The chemical problem at this site on human Mucin-6 (MUC6) was how to cover a few nonpolar side chains while accommodating the charged residues and exposed loop backbone around them. The starting point was an 89-residue helical minibinder.

Target: GHCSLEGGSFVTTFDARPYRFHGTCTYILLQSPQLPEDGALMAVYDKSGVSHSETSLVAVVYLSRQDKIVISQDEVVTNNGEAKWLPYKTRNITVFRQTSTHLQMATSFGLELVVQLRPIFQAYVTVGPQFRGQTRGLCGNFNGDTTDDFTTSMGIAEGTASLFVDSWRAGNCPAALERETDPCS

Starting binder: DTLREEAERLYDEARKLMEEAIRAFEAGNFEEAFRLAMEAGRLITEAIRLAAEAIKEGDTDPWTILLLRYADWLAEIVEEFIERVAEEL

Predicted starting complex, target first:
């Protein structure tokens, strides 16, 4: 299964459903019982410019009971707040520089993350077949059916991306509809 | 953070009870499976309440929100399992 986070806050789910949203928060990208220690992958979005209403990905976070690995657009990798030199390895996770422009997080539990640092900060999530039907979050539920990929944190399938995305916020941040965007004037 | 820690403990216990309930169901012990699942449901309901209360009181740690999302998911599983077991009673 493949999920992508591309420029302009575009997301393509594990079931290949594309959508776009505008938000400035941390969101749960992927949660699953297949991730050890109650792990989740999270995405951090912020404004992409002064005159734009658009938002863009600024960091990806892997959070579990043991680890908080942050890969940010400033090209710094931290775990639990401490900067790490690459390659960086834990028991189940290895983060390494794949190319001059890409970092990779490989895991023993079927999650792979590739982060493009330049020219635009983007992320590509790959999960093994054991995750089928066992995911929730912005990457969808991986069940082969795009009609319920917008399932909220309360388990309700929505027809619009904005309600779905807002339900997966992981922080005290304003909802996208409540955030004032700079008008073009 | 006491509310978050208590929610974590109740969530962990509910998960263990559900594992036991599933094993009882697979062994054909449907009355025990139902009893265990009902207890798991009570614990997970309280875990959800405590995690939500922690957030309401200002706990903005992403871990607390993630715990609530996992607890919500487990509650759905418990409810579905209880219905399934009840069909065998």
């Amino acid at each position: 299964g493949h999920c992508s986070l591309e420029g302009g806050s575009f997301v393509t789910t594990f079931d290949a459903r594309p959508y776009r949203f505008h938000g400035t928060c941390t969101y749960i990208l992927l949660q699953s019982p297949q991730l050890p220690e109650d792990g989740a992958l999270m995405a951090v979005y912020d404004k992409s410019g002064v005159s734009h209403s658009e938002t863009s990905l600024v960091a990806v976070v892997y959070l579990s009971r043991q680890d908080k690995i942050v890969i940010s657009q400033d090209e710094v990798v931290t775990n639990n707040g401490e900067a790490k030199w690459l390659p960086y390895k834990t028991r189940n996770i290895t983060v390494f520089r794949q190319t001059s422009t890409h970092l990779q997080m490989a895991t023993s539990f079927g999650l792979e993350l590739v982060v493009q640092l330049r020219p635009i900060f983007q992320a590509y999530v790959t999960v093994g077949p054991q995750f089928r039907g066992q995911t929730r979050g912005l990457c969808g539920n991986f069940n082969g059916d795009t009609t319920d990929d917008f399932t909220t944190s309360m388990g309700i399938a929505e027809g619009t991306a904005s309600l779905f995305v807002d339900s997966w916020r992981a922080g005290n941040c304003p909802a996208a509809l409540e955030r004032e965007t700079d008008p073009c004037s | 953070d006491t509310l978050r820690e208590e929610a974590e403990r109740l969530y962990d216990e509910a998960r263990k009870l559900m594992e036991e309930a599933i094993r009882a169901f697979e062994a054909g012990n449907f009355e025990e499976a139902f009893r265990l699942a009902m207890e798991a449901g009570r614990l997970i309901t309280e875990a959800i309440r405590l995690a939500a209360e922690a957030i309401k009181e200002g706990d903005t740690d992403p871990w607390t929100i993630l715990l609530l999302r996992y607890a919500d998911w487990l509650a759905e599983i418990v409810e579905e399992f209880i219905e399934r077991v009840a069909e065998e009673l």

The structures were modeled, so every binding effect here is a prediction rather than a measurement. Each step was compared with the parent sequence, meaning the best design up to that point.

The first step was L66I+D72E, both in the binder's third helix. L66 rested on the target's strand residues A40 and M42, while D72 grazed target S153 and M154. Predicted binding moved in neither direction, and the parent sequence stayed. I66 kept both contacts, adding target I28 and a backbone hydrogen bond to Q31, so this patch seemed to accept either aliphatic shape.

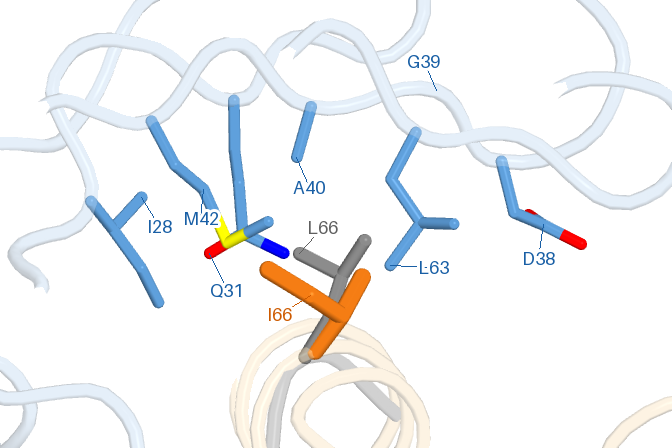
L66I is shown with the old side chain gray, the new one orange, and target residues including I28, Q31, A40 and M42 blue. Dashes in these pictures mark polar contacts in a single prediction; the discussion ignores those that don't recur across predictions.

Next came T60D+W73T. The binder's loop residue T60 touched target N172, and W73 on helix 3 lay across two target loops, Q31 to P33 and Q134 to R136. The pair greatly weakened predicted binding and was dropped. The binder could no longer be placed reliably. Threonine cannot span what an indole ring does, making W73T the likelier cause, though it was not tested alone.

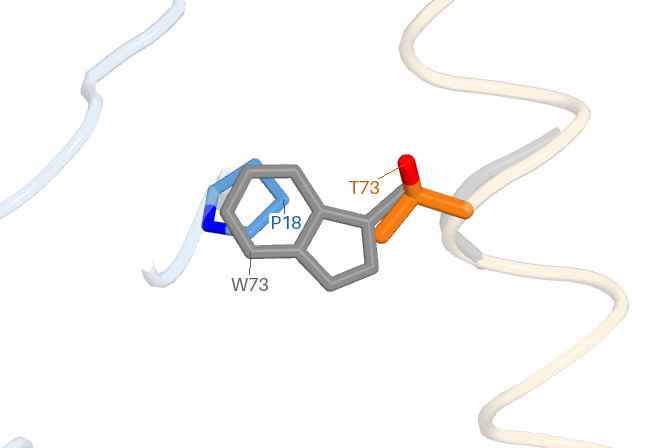
W73T is shown with target P18, the old binder superimposed on the new pose.

In T64V+D72E, binder T64 had no consistent target partner, and D72 again sat at the edge of target S153 and M154. Introducing these mutations left modeled binding about the same, so neither was kept. E72 brushed S153, and binder L66 gained contacts with target I28, Q31 and L63 to no evident benefit.

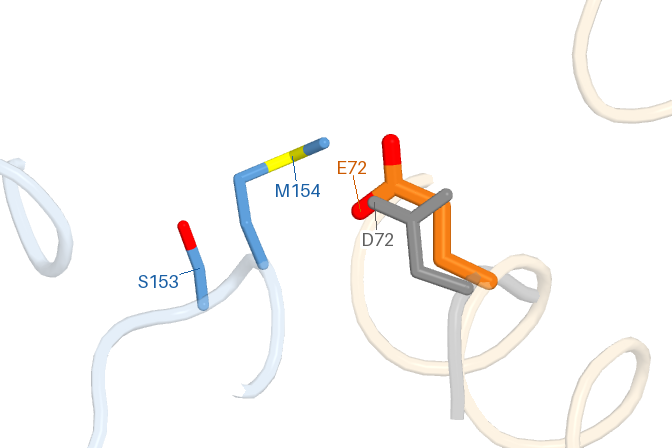
D72E is shown beside target S153 and M154.

Y70K replaced a helix 3 tyrosine that lay against target Q31, S32 and D38 and hydrogen-bonded to the backbone of S32 and G39. With this mutation included, the binder was predicted to fall far behind the parent sequence, which stood. No dependable pose emerged. A flexible lysine probably could replace neither the flat ring nor its precisely held hydroxyl.

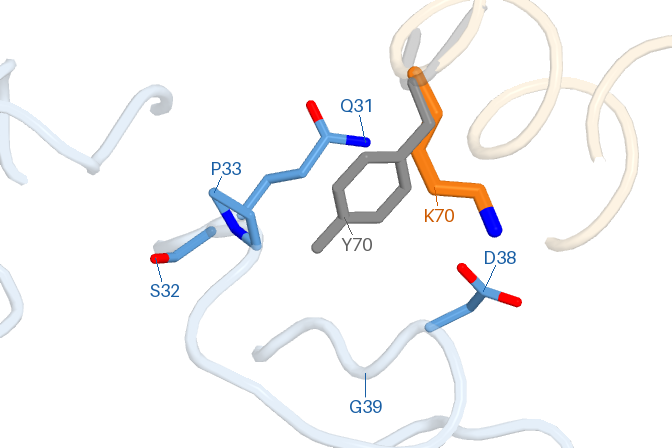
Y70K is shown with target Q31, S32, P33, D38 and G39.

Then consider E57K+D72E, which paired the same peripheral aspartate with a helix 2 glutamate lacking steady target contact. Computed affinity rose, and this became the parent sequence. K57 found no partner and E72 only skimmed target S153, so the contacts did not explain the gain.

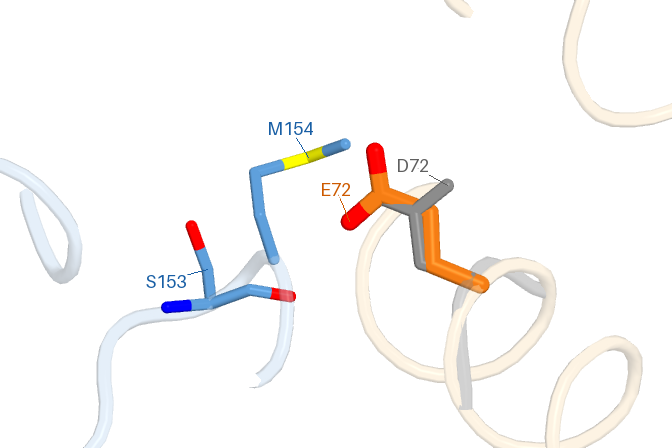
D72E is shown near target S153 and M154.

E8Q+K57E restored the noncontacting glutamate at 57 and neutralized E8 on helix 1, which had formed a salt bridge with target R65. The predicted direction was upward, and both mutations were carried forward. Q8 hardly reached R65, and binder W63 lost contact with target D38. Neither change offered an obvious reason for the improvement.

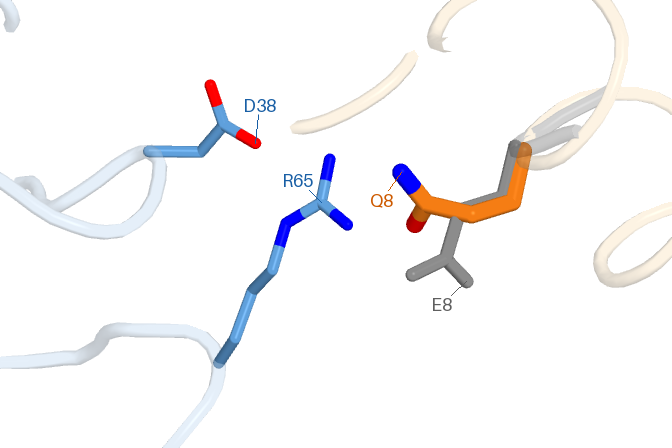
E8Q is shown with target D38 and R65.

I65M+R69L altered two helix 3 residues. I65 sat against target A170 and G171, while R69 lay along target I28, S153 and W168, hydrogen-bonding to S153. The pair sharply weakened modeled binding and was discarded. With the pose uncertain, one possible reading was that leucine lacked arginine's reach and polar tip, although methionine may have contributed.

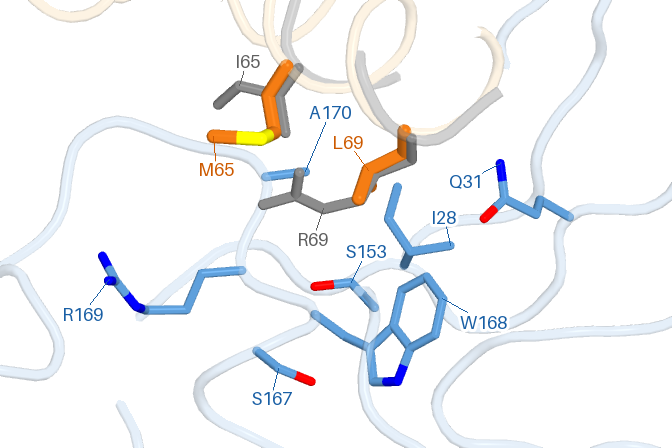
I65M+R69L is shown with target residues including I28, S153, W168 and A170.

Before Q8E+T60E, binder Q8 had only a glancing contact with target R65, as did T60 with G171 and N172. Introducing the two glutamates raised predicted binding slightly, enough to replace the parent sequence. E8 recovered its salt bridge, E60 settled against N172, and binder W63 traded target S64 for D38. Either mutation could have supplied the small benefit.

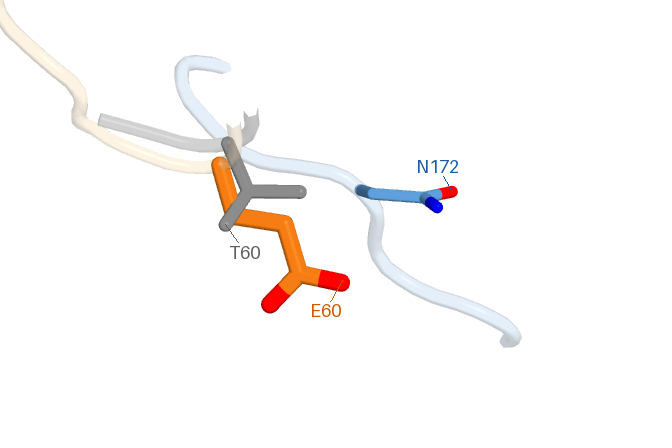
T60E is shown beside target N172.

E60T+E76D changed the binder's loop glutamate next to target N172 and shortened the helix 3 glutamate paired with target R136. Carrying both, the binder was expected to underperform the parent sequence, and it was set aside. T60 still touched N172 and D76 still bridged to R136, but binder R69 lost its hydrogen bond to target S153. The shorter acid may have shifted the helix, or losing the charge at 60 may have mattered.

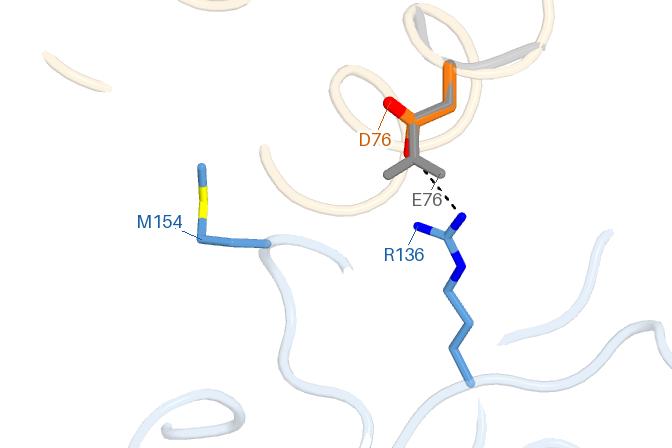
E76D is shown with target R136 and M154.

Take E8Y+E60T next, which replaced the binder's acids contacting target R65 and N172. Computed affinity was lowered, so the parent sequence held. Y8 leaned on R65 without a salt bridge, and T60 only grazed G171 and N172. The bridges from binder D12 to target R65 and binder R15 to target D38 also vanished, suggesting that the whole charge network had been disturbed.

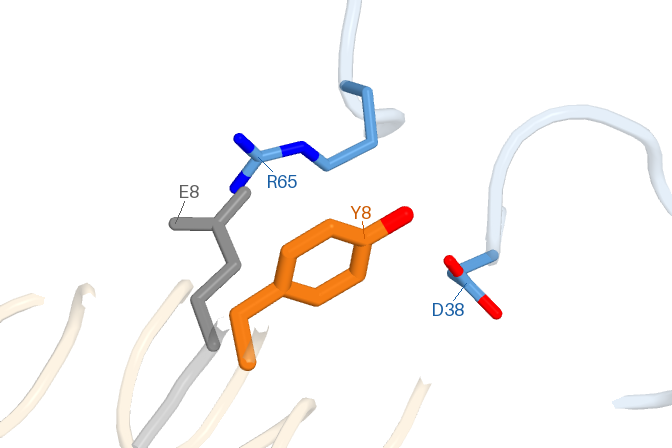
E8Y is shown with target D38 and R65.

I22R+I65Y involved a helix 1 isoleucine with no regular target contact and the helix 3 isoleucine on target A170 and G171. Predicted binding went up, and both mutations were retained. R22 found no steady partner, while Y65 covered the same two residues. Its broad ring plausibly fitted this small-residue loop better, though an indirect effect of R22 remained possible.

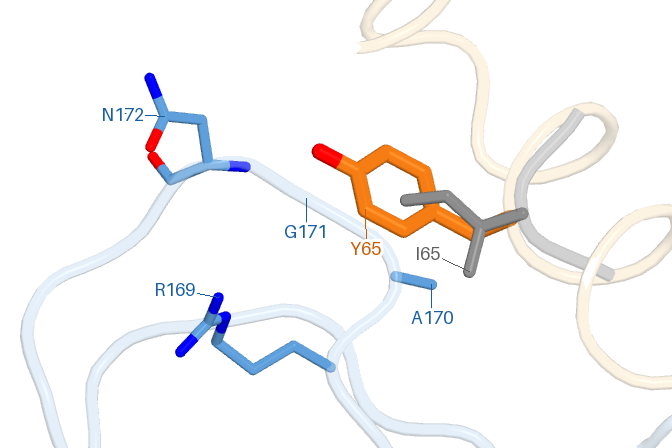
I65Y is shown with target R169, A170, G171 and N172.

For Y11F+M38K+E60D, binder Y11 on helix 1 had hydrogen-bonded to target D38, M38 on helix 2 had no lasting contact, and E60 just reached target N172. The trio strengthened modeled binding and became the parent sequence. F11 lightly touched target D38 and R65, D60 skimmed A170 to N172, and binder K38 stayed unengaged. Binder Y65 gained contact with target R169 and a hydrogen bond to the G171 backbone. That closer seating may have helped, but no single mutation could be credited.

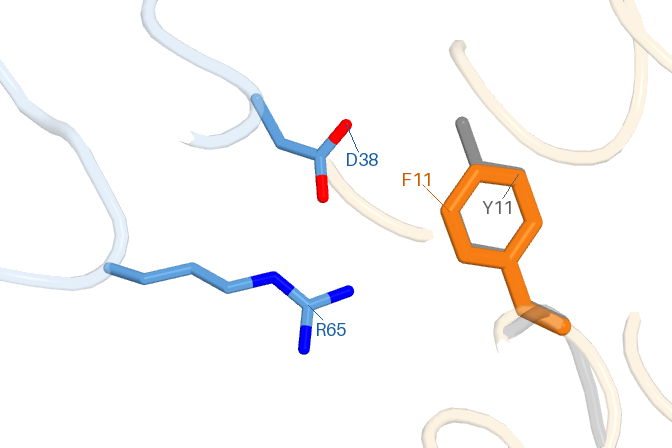
Y11F is shown with target D38 and R65.

Y70L+W73N replaced both binder aromatics on target Q31 and S32, with Y70 also hydrogen-bonding to loop backbone and W73 stretching across to R136. Introducing them lowered predicted binding, and they were not kept. L70 touched Q31 and D38 without hydrogen bonds, N73 reached only R136, and binder E76 lost its salt bridge. The smaller side chains apparently left too much loop surface uncovered.

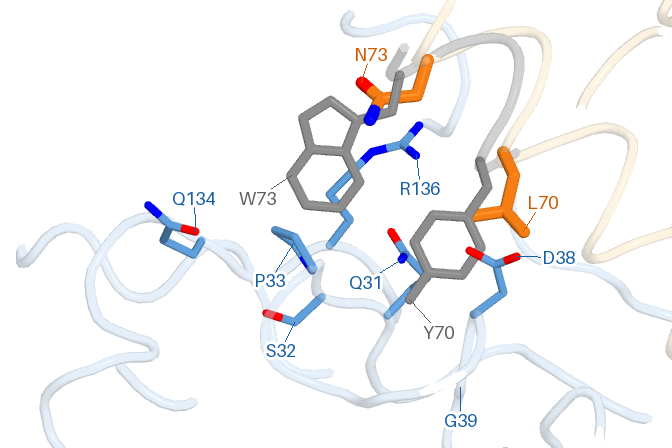
Y70L+W73N is shown with target residues including Q31, S32, D38 and R136.

P62L changed the proline near the start of helix 3, which rested on target M42. With leucine there, the binder was predicted to trail the parent sequence badly, and the mutation was rejected. No reliable pose remained. Leucine may have been too bulky, or proline's rigid backbone may have set the geometry of the helix entrance.

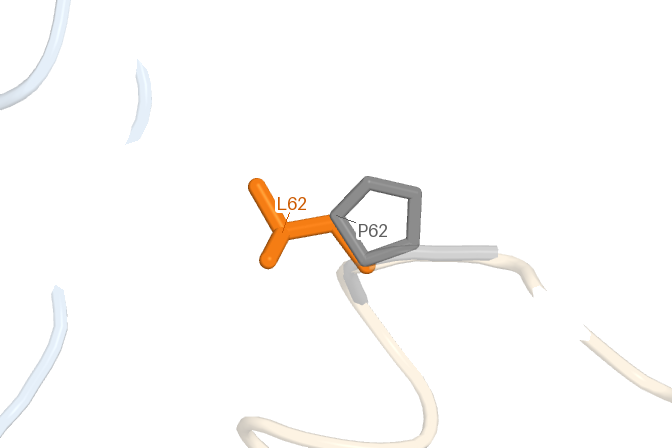
P62L is shown with the old binder superimposed on the new pose.

The best design overall was therefore the one from the Y11F+M38K+E60D step. It differed from the start by Y11F+I22R+M38K+T60D+I65Y+D72E, had a confidently modeled interface, and was predicted to bind far better.

Final binder: DTLREEAERLFDEARKLMEEARRAFEAGNFEEAFRLAKEAGRLITEAIRLAAEAIKEGDDDPWTYLLLRYAEWLAEIVEEFIERVAEEL

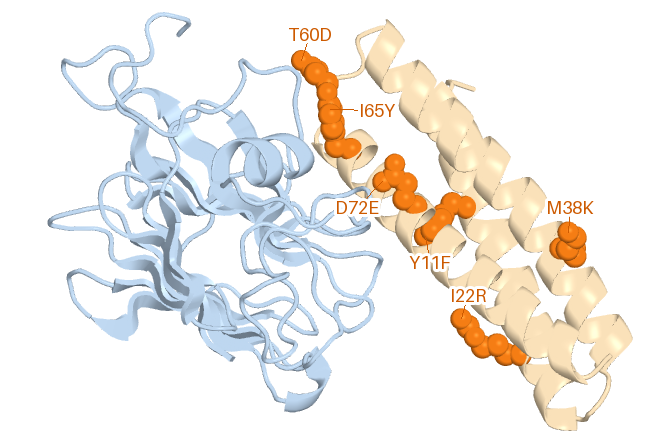
The final complex is shown with the target pale blue, the binder pale orange, and side chains that differ from the start as orange spheres.

For this target, the predictions favored an interface carried by helix 3. That meant proline at 62 against target M42, leucine or isoleucine at 66 over A40 and M42, and a long arginine at 69 along I28, S153 and W168. They also favored aromatics on the target's loops: binder Y65 and Y70, both hydrogen-bonding to backbone, and W73 spanning two loops. Binder W63 also sat in the interface but was never varied.

Around that core, the preferred models paired binder E8 and D12 with target R65, binder R15 with target D38, and binder E76 with target R136, and they kept an acid at binder position 60. The predictions argued most directly against P62L and Y70K. They also disfavored shrinking R69, W73 or E76 and putting tyrosine at position 8, although that evidence came only from paired mutations.